# Designing a nanobody against a molybdopterin synthase sulfur carrier subunit

This site asks a binder to cover exposed hydrophobic side chains, accommodate a helix bearing both positive and negative charges, and engage a glycine-ended tail that offers much backbone but little bulk. The target was the molybdopterin synthase sulfur carrier subunit from Gammaproteobacteria, and the binder was a nanobody (VHH).

Target sequence: MKVKVVYLARLSEDIKKSEEYVDIKDGTKISGLYDFLGLGAYGYDIFAAQNAVHASFDSIIRDNDEIAFFPTITGG

Starting nanobody: EVQLVESGGGLVQPGGSLTLSCAASGFIFSKSLMAWYRQAPGKKRELVAGITNDGYRFYMDSVKGRFTISRDNAKNSVYLQMNSLRAEDTAVYYCAAEGWDGEDPDESSNYWGQGTLVTVSS

Backbone model:
């Protein structure tokens, strides 16, 4: 299935992309896409939005979804 | 020194509207991710809405269509327009940011405001 990935805030600068289209297996979770894209390499926690709604990494990605990744804001 | 100062909270009737503002200083606002969180008594703090430096907006499911987040980089401010308010929206609302103070381009920090109380009650 085809998914639009959008990289936002600091993540866009670190990965040097604003967006890309990715082919992934049907039934892939947002966590699986995160791993496929290697987003753990940047050393900060990342939020996801699925079609502009904040989404759990356990959420199943659907064909033609837009998944946005961006740094989390965590409290101490 | 980083500061996030919320304002605009208050008492409002169900179905009413309220605009929250957050004035920011001490970091590179134009490159920051800005967000609103809220915490009701006895509940965990939850993300309400966020807006990236590029202007991408996202919302929790229960507020999408009622709340609008926006930012004004010229005024170093972020806003939350809250419409069709319900009793369940009663909470302390916090402005939050992920950004840099300009000292280390490889390091960002998380910043939080003191909160502003919104009470939705007849």
């Amino acid at each position: 299935m085809k998914v639009k990935v959008v990289y936002l805030a600091r993540l866009s600068e670190d990965i040097k992309k604003s967006e890309e289209y990715v082919d992934i297996k049907d039934g892939t979770k947002i966590s699986g896409l995160y791993d496929f894209l290697g987003l753990g390499a940047y050393g900060y926690d990342i939020f996801a939005a699925q079609n502009a709604v904040h989404a759990s990494f356990d959420s199943i990605i659907r064909d033609n979804d837009e998944i946005a990744f961006f740094p989390t804001i965590t409290g101490g | 020194e980083v500061q996030l100062v919320e304002s605009g909270g208050g008492l409002v009737q169900p179905g009413g509207s309220l605009t929250l503002s957050c004035a920011a200083s001490g970091f590179i606002f134009s490159k920051s991710l800005m967000a609103w969180y809220r915490q009701a008594p006895g509940k965990k703090r939850e993300l309400v809405a966020g807006i990236t430096n590029d202007g991408y907006r996202f919302y929790m499911d229960s507020v999408k269509g009622r709340f609008t987040i926006s930012r004004d980089n010229a005024k170093n401010s972020v806003y939350l327009q809250m419409n069709s308010l319900r009793a369940e929206d009663t909470a302390v609302y916090y402005c939050a940011a992920e950004g840099w103070d300009g000292e280390d381009p490889d390091e960002s920090s998380n910043y939080w405001g003191q909160g502003t109380l919104v009470t939705v009650s007849s």

All structures and effects on binding were computed, not measured. Residues are numbered sequentially along each chain, not by an antibody scheme, and every replacement was in the binder.

## 1. W100Y

The starting design had no reliably modelled pose, so Trp100 in CDR3 had no assignable partners. With tyrosine there, predicted binding was about the same, and the start was retained. Tyr100 made no persistent contact with the target.

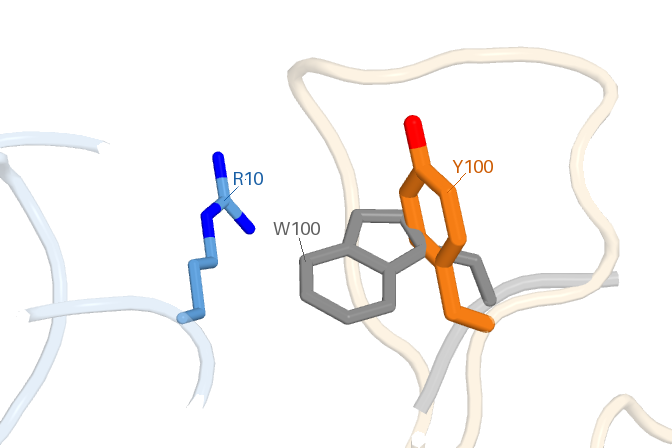
W100Y near target Arg10, with the old side chain gray, the new one orange and the target blue. Each close-up shows one of several predicted models, with close polar atoms joined by dashes; the text counts only contacts that most of the models share.

## 2. Y59E

Tyr59 in CDR2, likewise without known contacts, became glutamate. The replacement was predicted to be harmful and was dropped. The pose remained uncertain, leaving no structural explanation.

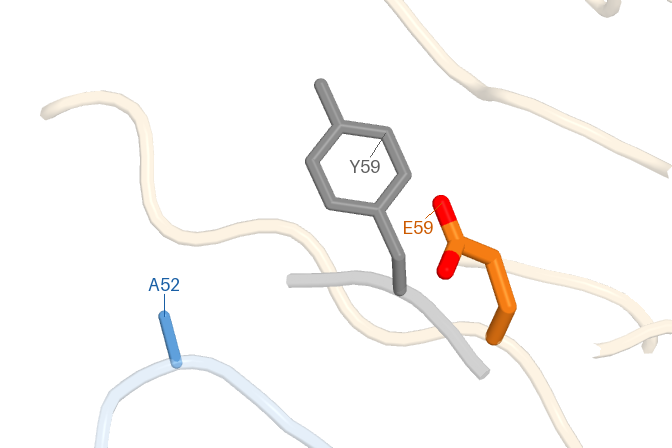
Y59E beside target Ala52.

## 3. N110D

Aspartate replaced CDR3 Asn110, whose partners were also undefined. The change was predicted to be harmless but no real help, and was not kept. Asp110 lay against target Ile73 and Thr74 and hydrogen-bonded to the latter, contacts that brought no evident advantage.

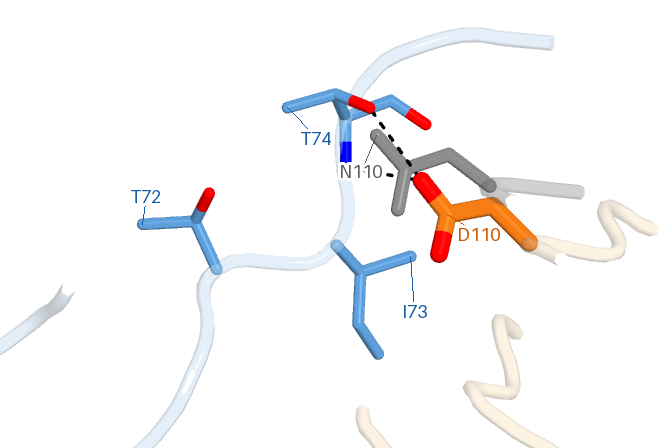
N110D with target Thr72, Ile73 and Thr74.

## 4. E98D+S108A

Still on the unplaced starting design, CDR3 Glu98 was shortened and Ser108 lost its hydroxyl. Predicted binding was far stronger, and this became the best design so far. Asp98 formed a salt bridge with target Arg10 and touched Ile73, while binder Ala108 rested on the same arginine. Pairing its charge while covering its side chain may have settled the loop, though neither replacement was tested alone.

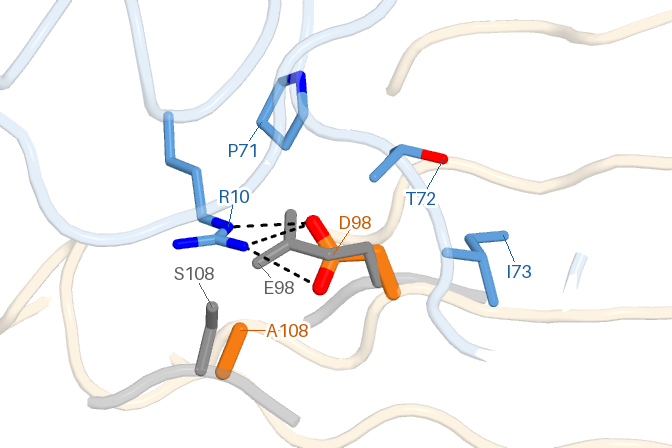
E98D+S108A with target Arg10 and Pro71 through Ile73.

## 5. W100Y

Trp100, now lying against target Arg10 and Glu13, was again changed to tyrosine. This variant was predicted to bind worse and was set aside. Tyr100 touched only Arg10, and binder Pro105 lost its packing against target Arg10 and Asp14. Despite contacts gained elsewhere, the smaller ring may have supported CDR3 less well in this background.

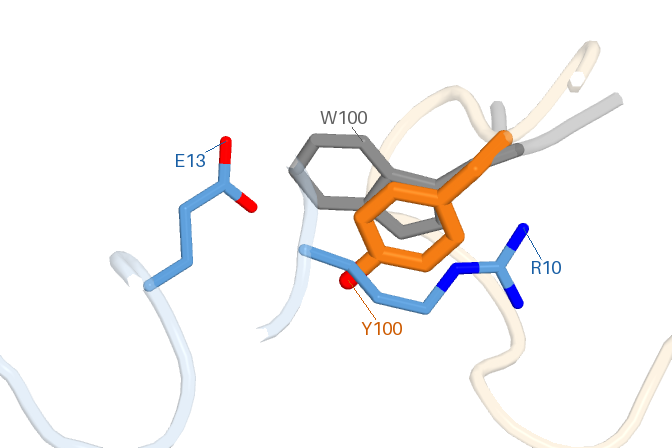
W100Y beside target Arg10 and Glu13.

## 6. A35S+Y59T+A96K

Before this step, Ala35 in CDR1 grazed target Ile73, Ala96 in CDR3 packed against it, and Tyr59 shared backbone hydrogen bonds with target Ala52 and His54. The combination weakened predicted binding and was discarded. Thr59 kept those bonds, Ser35 had no lasting contact, and Lys96 bonded to the target Ile73 backbone. The salt bridge from Asp98 to target Arg10 disappeared, perhaps disturbed by the added positive charge.

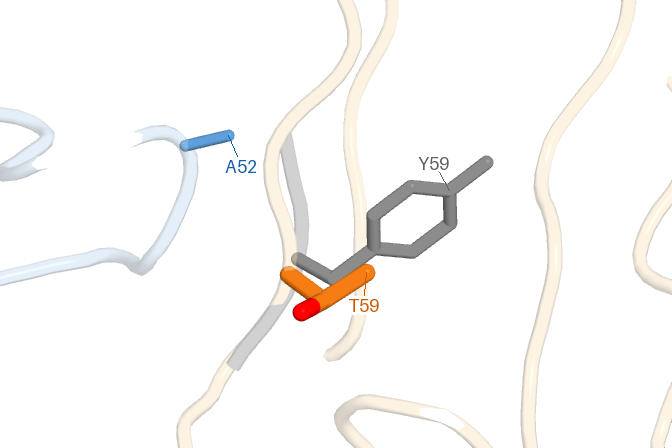
Y59T beside target Ala52.

## 7. T52A

Thr52 in CDR2, which touched target Leu8, was trimmed to alanine. The result was predicted to bind far better and became the best design so far. Binder Ala52 still met Leu8. Elsewhere, Leu33 reached target Phe70, Tyr56 reached target Val6, and Arg45 bonded to the target Gly75 backbone, although Leu47 left target Phe47. Removing a branched side chain probably let the surfaces sit closer.

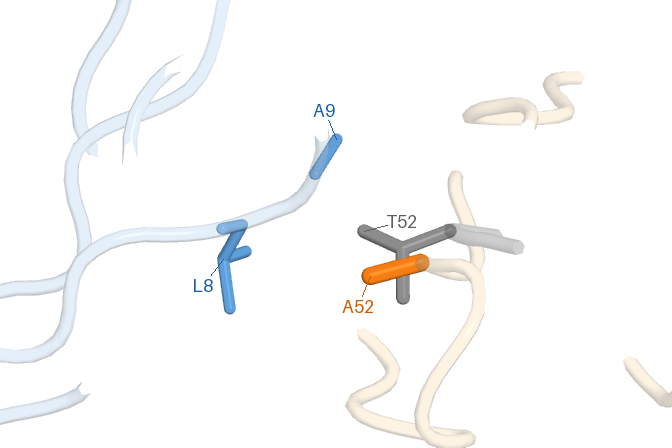
T52A with target Leu8 and Ala9.

## 8. W100Y+D106S+N110H

Trp100 had contacted target Arg10 and Glu13, Asp106 sat near the like-charged target Asp14, and Asn110 touched target Ile73 and hydrogen-bonded to Thr74. Together the replacements were predicted to be helpful, and all were carried forward.

Tyr100 added a hydrogen bond to target Glu13, and neutral Ser106 only brushed the surface. His110 kept the asparagine's interactions, adding packing against target Thr74 and a bond to the Thr72 backbone. Less repulsion and extra hydrogen bonding could both have contributed, but their effects were not separated.

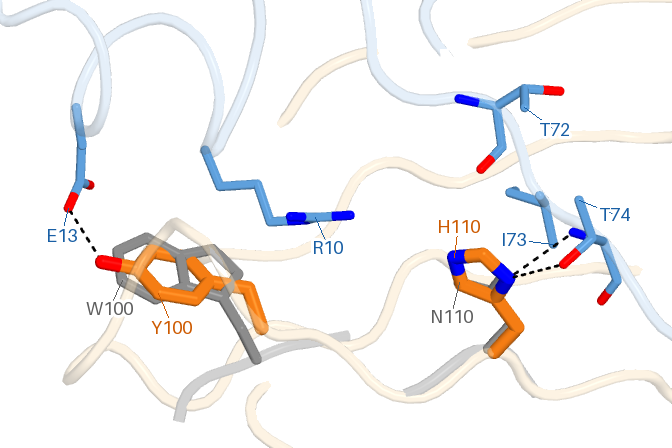
W100Y+N110H with target Arg10, Glu13 and Thr72 through Thr74.

## 9. A52T+Y100W+E103D

Binder Ala52, against target Leu8, and Tyr100, against target Arg10 and Glu13, were reverted, while the unengaged CDR3 Glu103 was shortened. Predicted binding was far weaker, and the variant was rejected. Asp103 stayed unengaged, Trp100 lacked the bond to target Glu13, and Thr52 still touched target Leu8. Tyr56 lost packing against target Val6 and Glu66, consistent with threonine holding CDR2 off the strands.

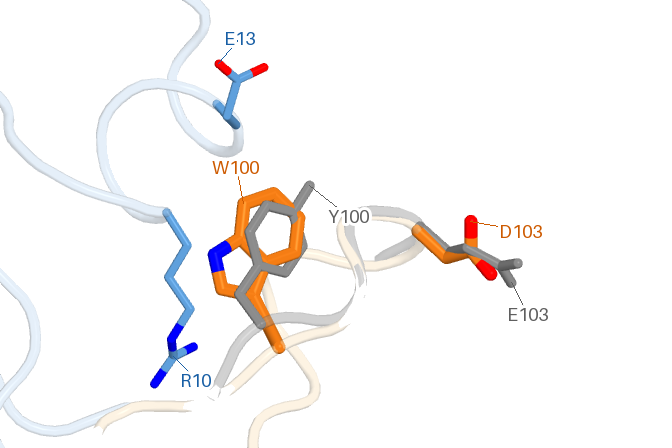
Y100W+E103D with target Arg10 and Glu13.

## 10. L33F+S106L+H110Y

Larger residues replaced CDR1 Leu33, which met target Ala9 and Phe70, Ser106, which skimmed target Arg10, Asp14 and Tyr44, and His110, which held the target's tail. The design was predicted to bind far worse and was dropped. No dependable pose remained; crowding is plausible, but cannot be traced to one position.

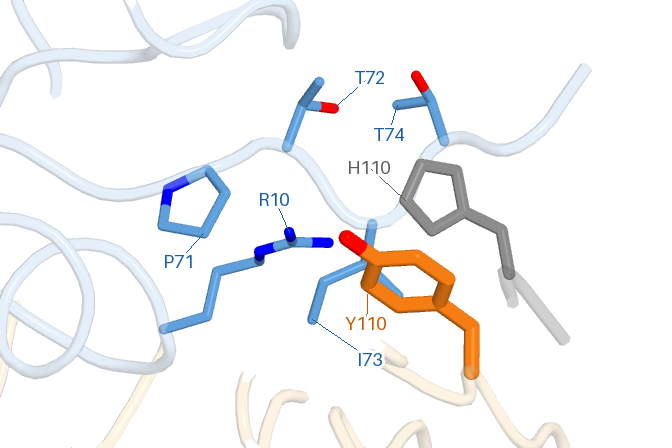
H110Y with target Arg10 and Pro71 through Thr74.

## 11. N53D+D98Y

Asn53 in CDR2 had lightly touched target Ala9, whereas Asp98 paired with target Arg10 and contacted Pro71 and Ile73. Replacing both was predicted to be very harmful, so neither change was kept. The nanobody could no longer be placed reliably, possibly because tyrosine cannot supply the salt bridge.

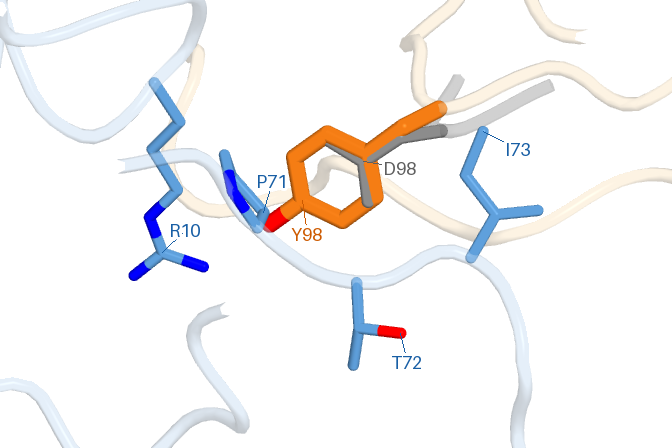
D98Y with target Arg10 and Pro71 through Ile73.

## 12. K31R+D98E+G99S

This step lengthened Asp98, the partner of target Arg10, and changed CDR1 Lys31 and CDR3 Gly99, neither in regular contact. Predicted binding was weaker, and the best design so far stood. Arg31 and Ser99 found no steady partners, and Glu98 preserved the salt bridge. However, Tyr37 lost target Ile73 and His110 lost its bond to target Thr72, suggesting a shifted fit along the tail.

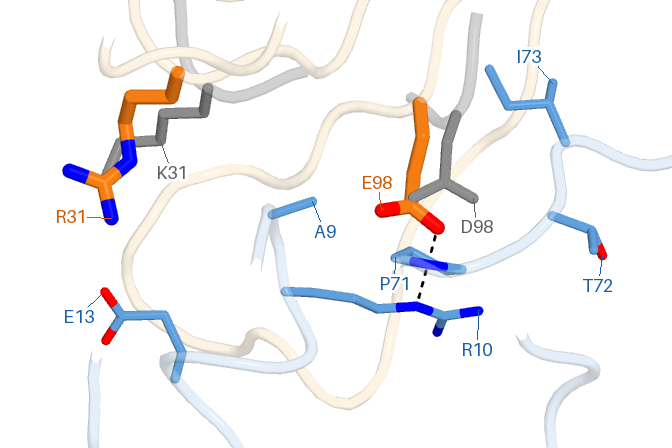
K31R+D98E with target residues including Arg10, Glu13 and Ile73.

## 13. A52V+F58L+Y59D

In CDR2, Ala52 touched target Leu8, Phe58 covered target Leu8, Ala49, Ala52 and Phe70, and Tyr59 paired with the target backbone. With all replaced, predicted binding was much weaker, and the variant was abandoned. No trustworthy pose emerged. Renewed branching at 52, the lost ring at 58 or the charge at 59 could each have contributed.

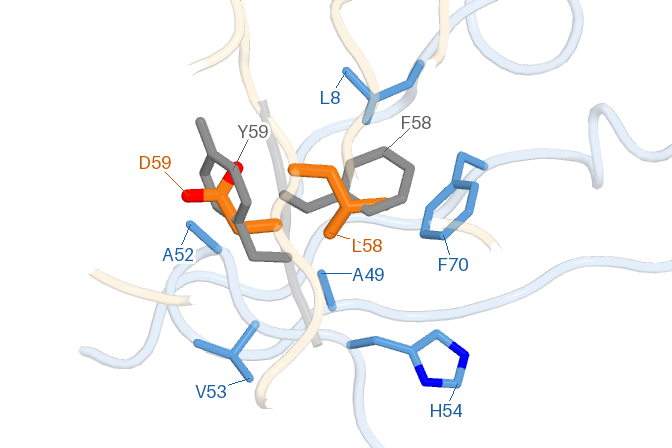
F58L+Y59D with target residues including Leu8, Ala52, His54 and Phe70.

## 14. N53D+D98Y+Y100W

The replacements of step 11, near target Ala9 and Arg10, were combined with reversion of Tyr100, which bonded to target Glu13. This design was predicted to bind far worse and was not retained. Tyr98 touched target Pro71 and Ile73 but not Arg10, Asp53 and Trp100 had no stable contacts, and Pro105 lost its hydrogen bond to target Arg10. CDR3 appeared to have loosened from the helix.

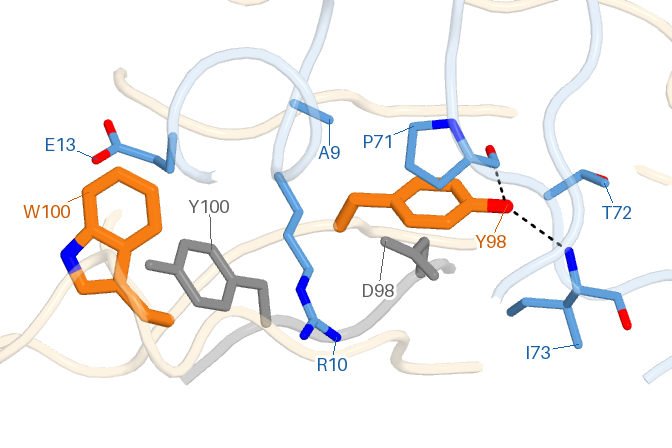
D98Y+Y100W with target residues including Arg10, Glu13, Pro71 and Ile73.

## 15. D98Q

Asp98, salt-bridged to target Arg10 and resting on Pro71 and Ile73, alone became neutral glutamine. The replacement was predicted to be strongly harmful and was discarded. Gln98 kept only target Pro71, and binder Arg45, Leu47 and Tyr100 also lost contacts. Glutamate, of similar length, had preserved the bridge, so the missing charge was the likely cause.

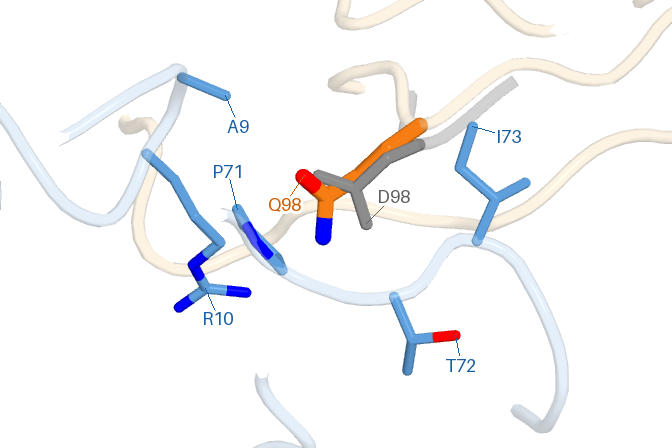
D98Q with target Ala9, Arg10 and Pro71 through Ile73.

## 16. P105Q+H110Q

Glutamine replaced both Pro105, which lay across target Arg10, Glu13 and Asp14, and His110, which engaged target Thr72 through Thr74. Predicted binding was far weaker, and the pair was rejected. Gln105 had no consistent contact, and Tyr100 stopped packing against target Glu13. Gln110 retained the bonds to the tail's backbone but lost the other interactions with target Thr74. Losing proline's rigidity and histidine's flat ring may both have mattered.

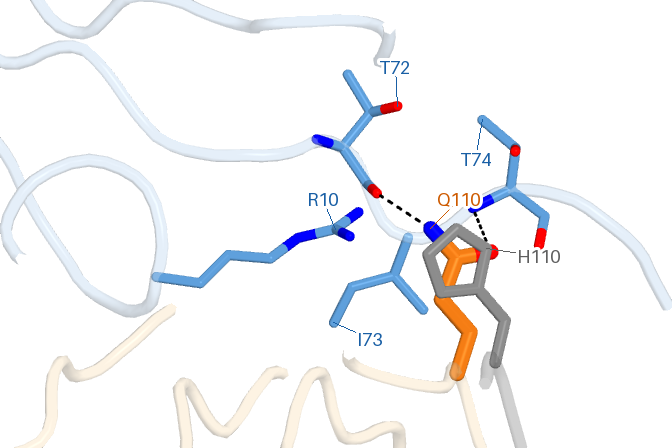
H110Q with target Arg10 and Thr72 through Thr74.

## The resulting design and what the target wants

The overall best came from step 8. It carried T52A+E98D+W100Y+D106S+S108A+N110H and was predicted to bind far better than the start, with a confidently modelled interface.

Final nanobody: EVQLVESGGGLVQPGGSLTLSCAASGFIFSKSLMAWYRQAPGKKRELVAGIANDGYRFYMDSVKGRFTISRDNAKNSVYLQMNSLRAEDTAVYYCAADGYDGEDPSEASHYWGQGTLVTVSS

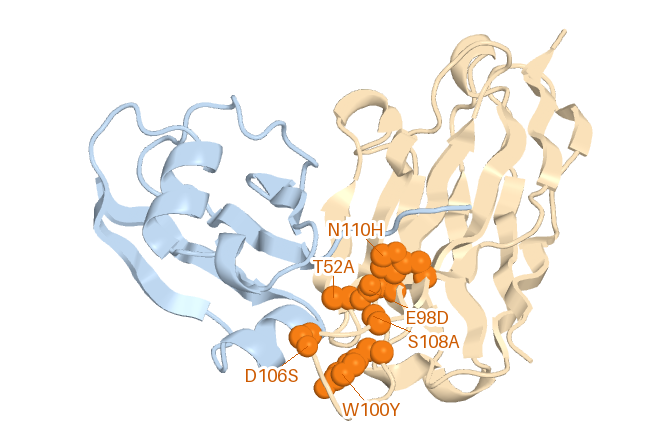
The final complex, with the target pale blue, the binder pale orange and side chains differing from the start as orange spheres.

At the helix, the predictions favored a short acid at binder position 98 to pair with target Arg10, surrounded by binder Pro105, Ala108 and an aromatic residue at 100. Tyr100 and neutral Ser106 were favored only as part of a combination; W100Y alone was predicted to be harmless or harmful, depending on background.

Over target Leu8 and Phe70, they favored a small alanine at binder position 52, with Leu33, Tyr56 and Phe58 supplying hydrophobic cover and the backbone of residue 59 pairing with a target loop. Along the tail, the favored design packed Tyr37, Ala96, His110 and Trp112 around target Ile73, while binder Arg45, His110 and Trp112 hydrogen-bonded to the target backbone.

The predictions argued most clearly against removing the charge at binder position 98 or putting a branched residue at 52. Less directly, through combined replacements, they disfavored lysine at 96, extra bulk at 33, 106 and 110, and the loss of Phe58 or Pro105.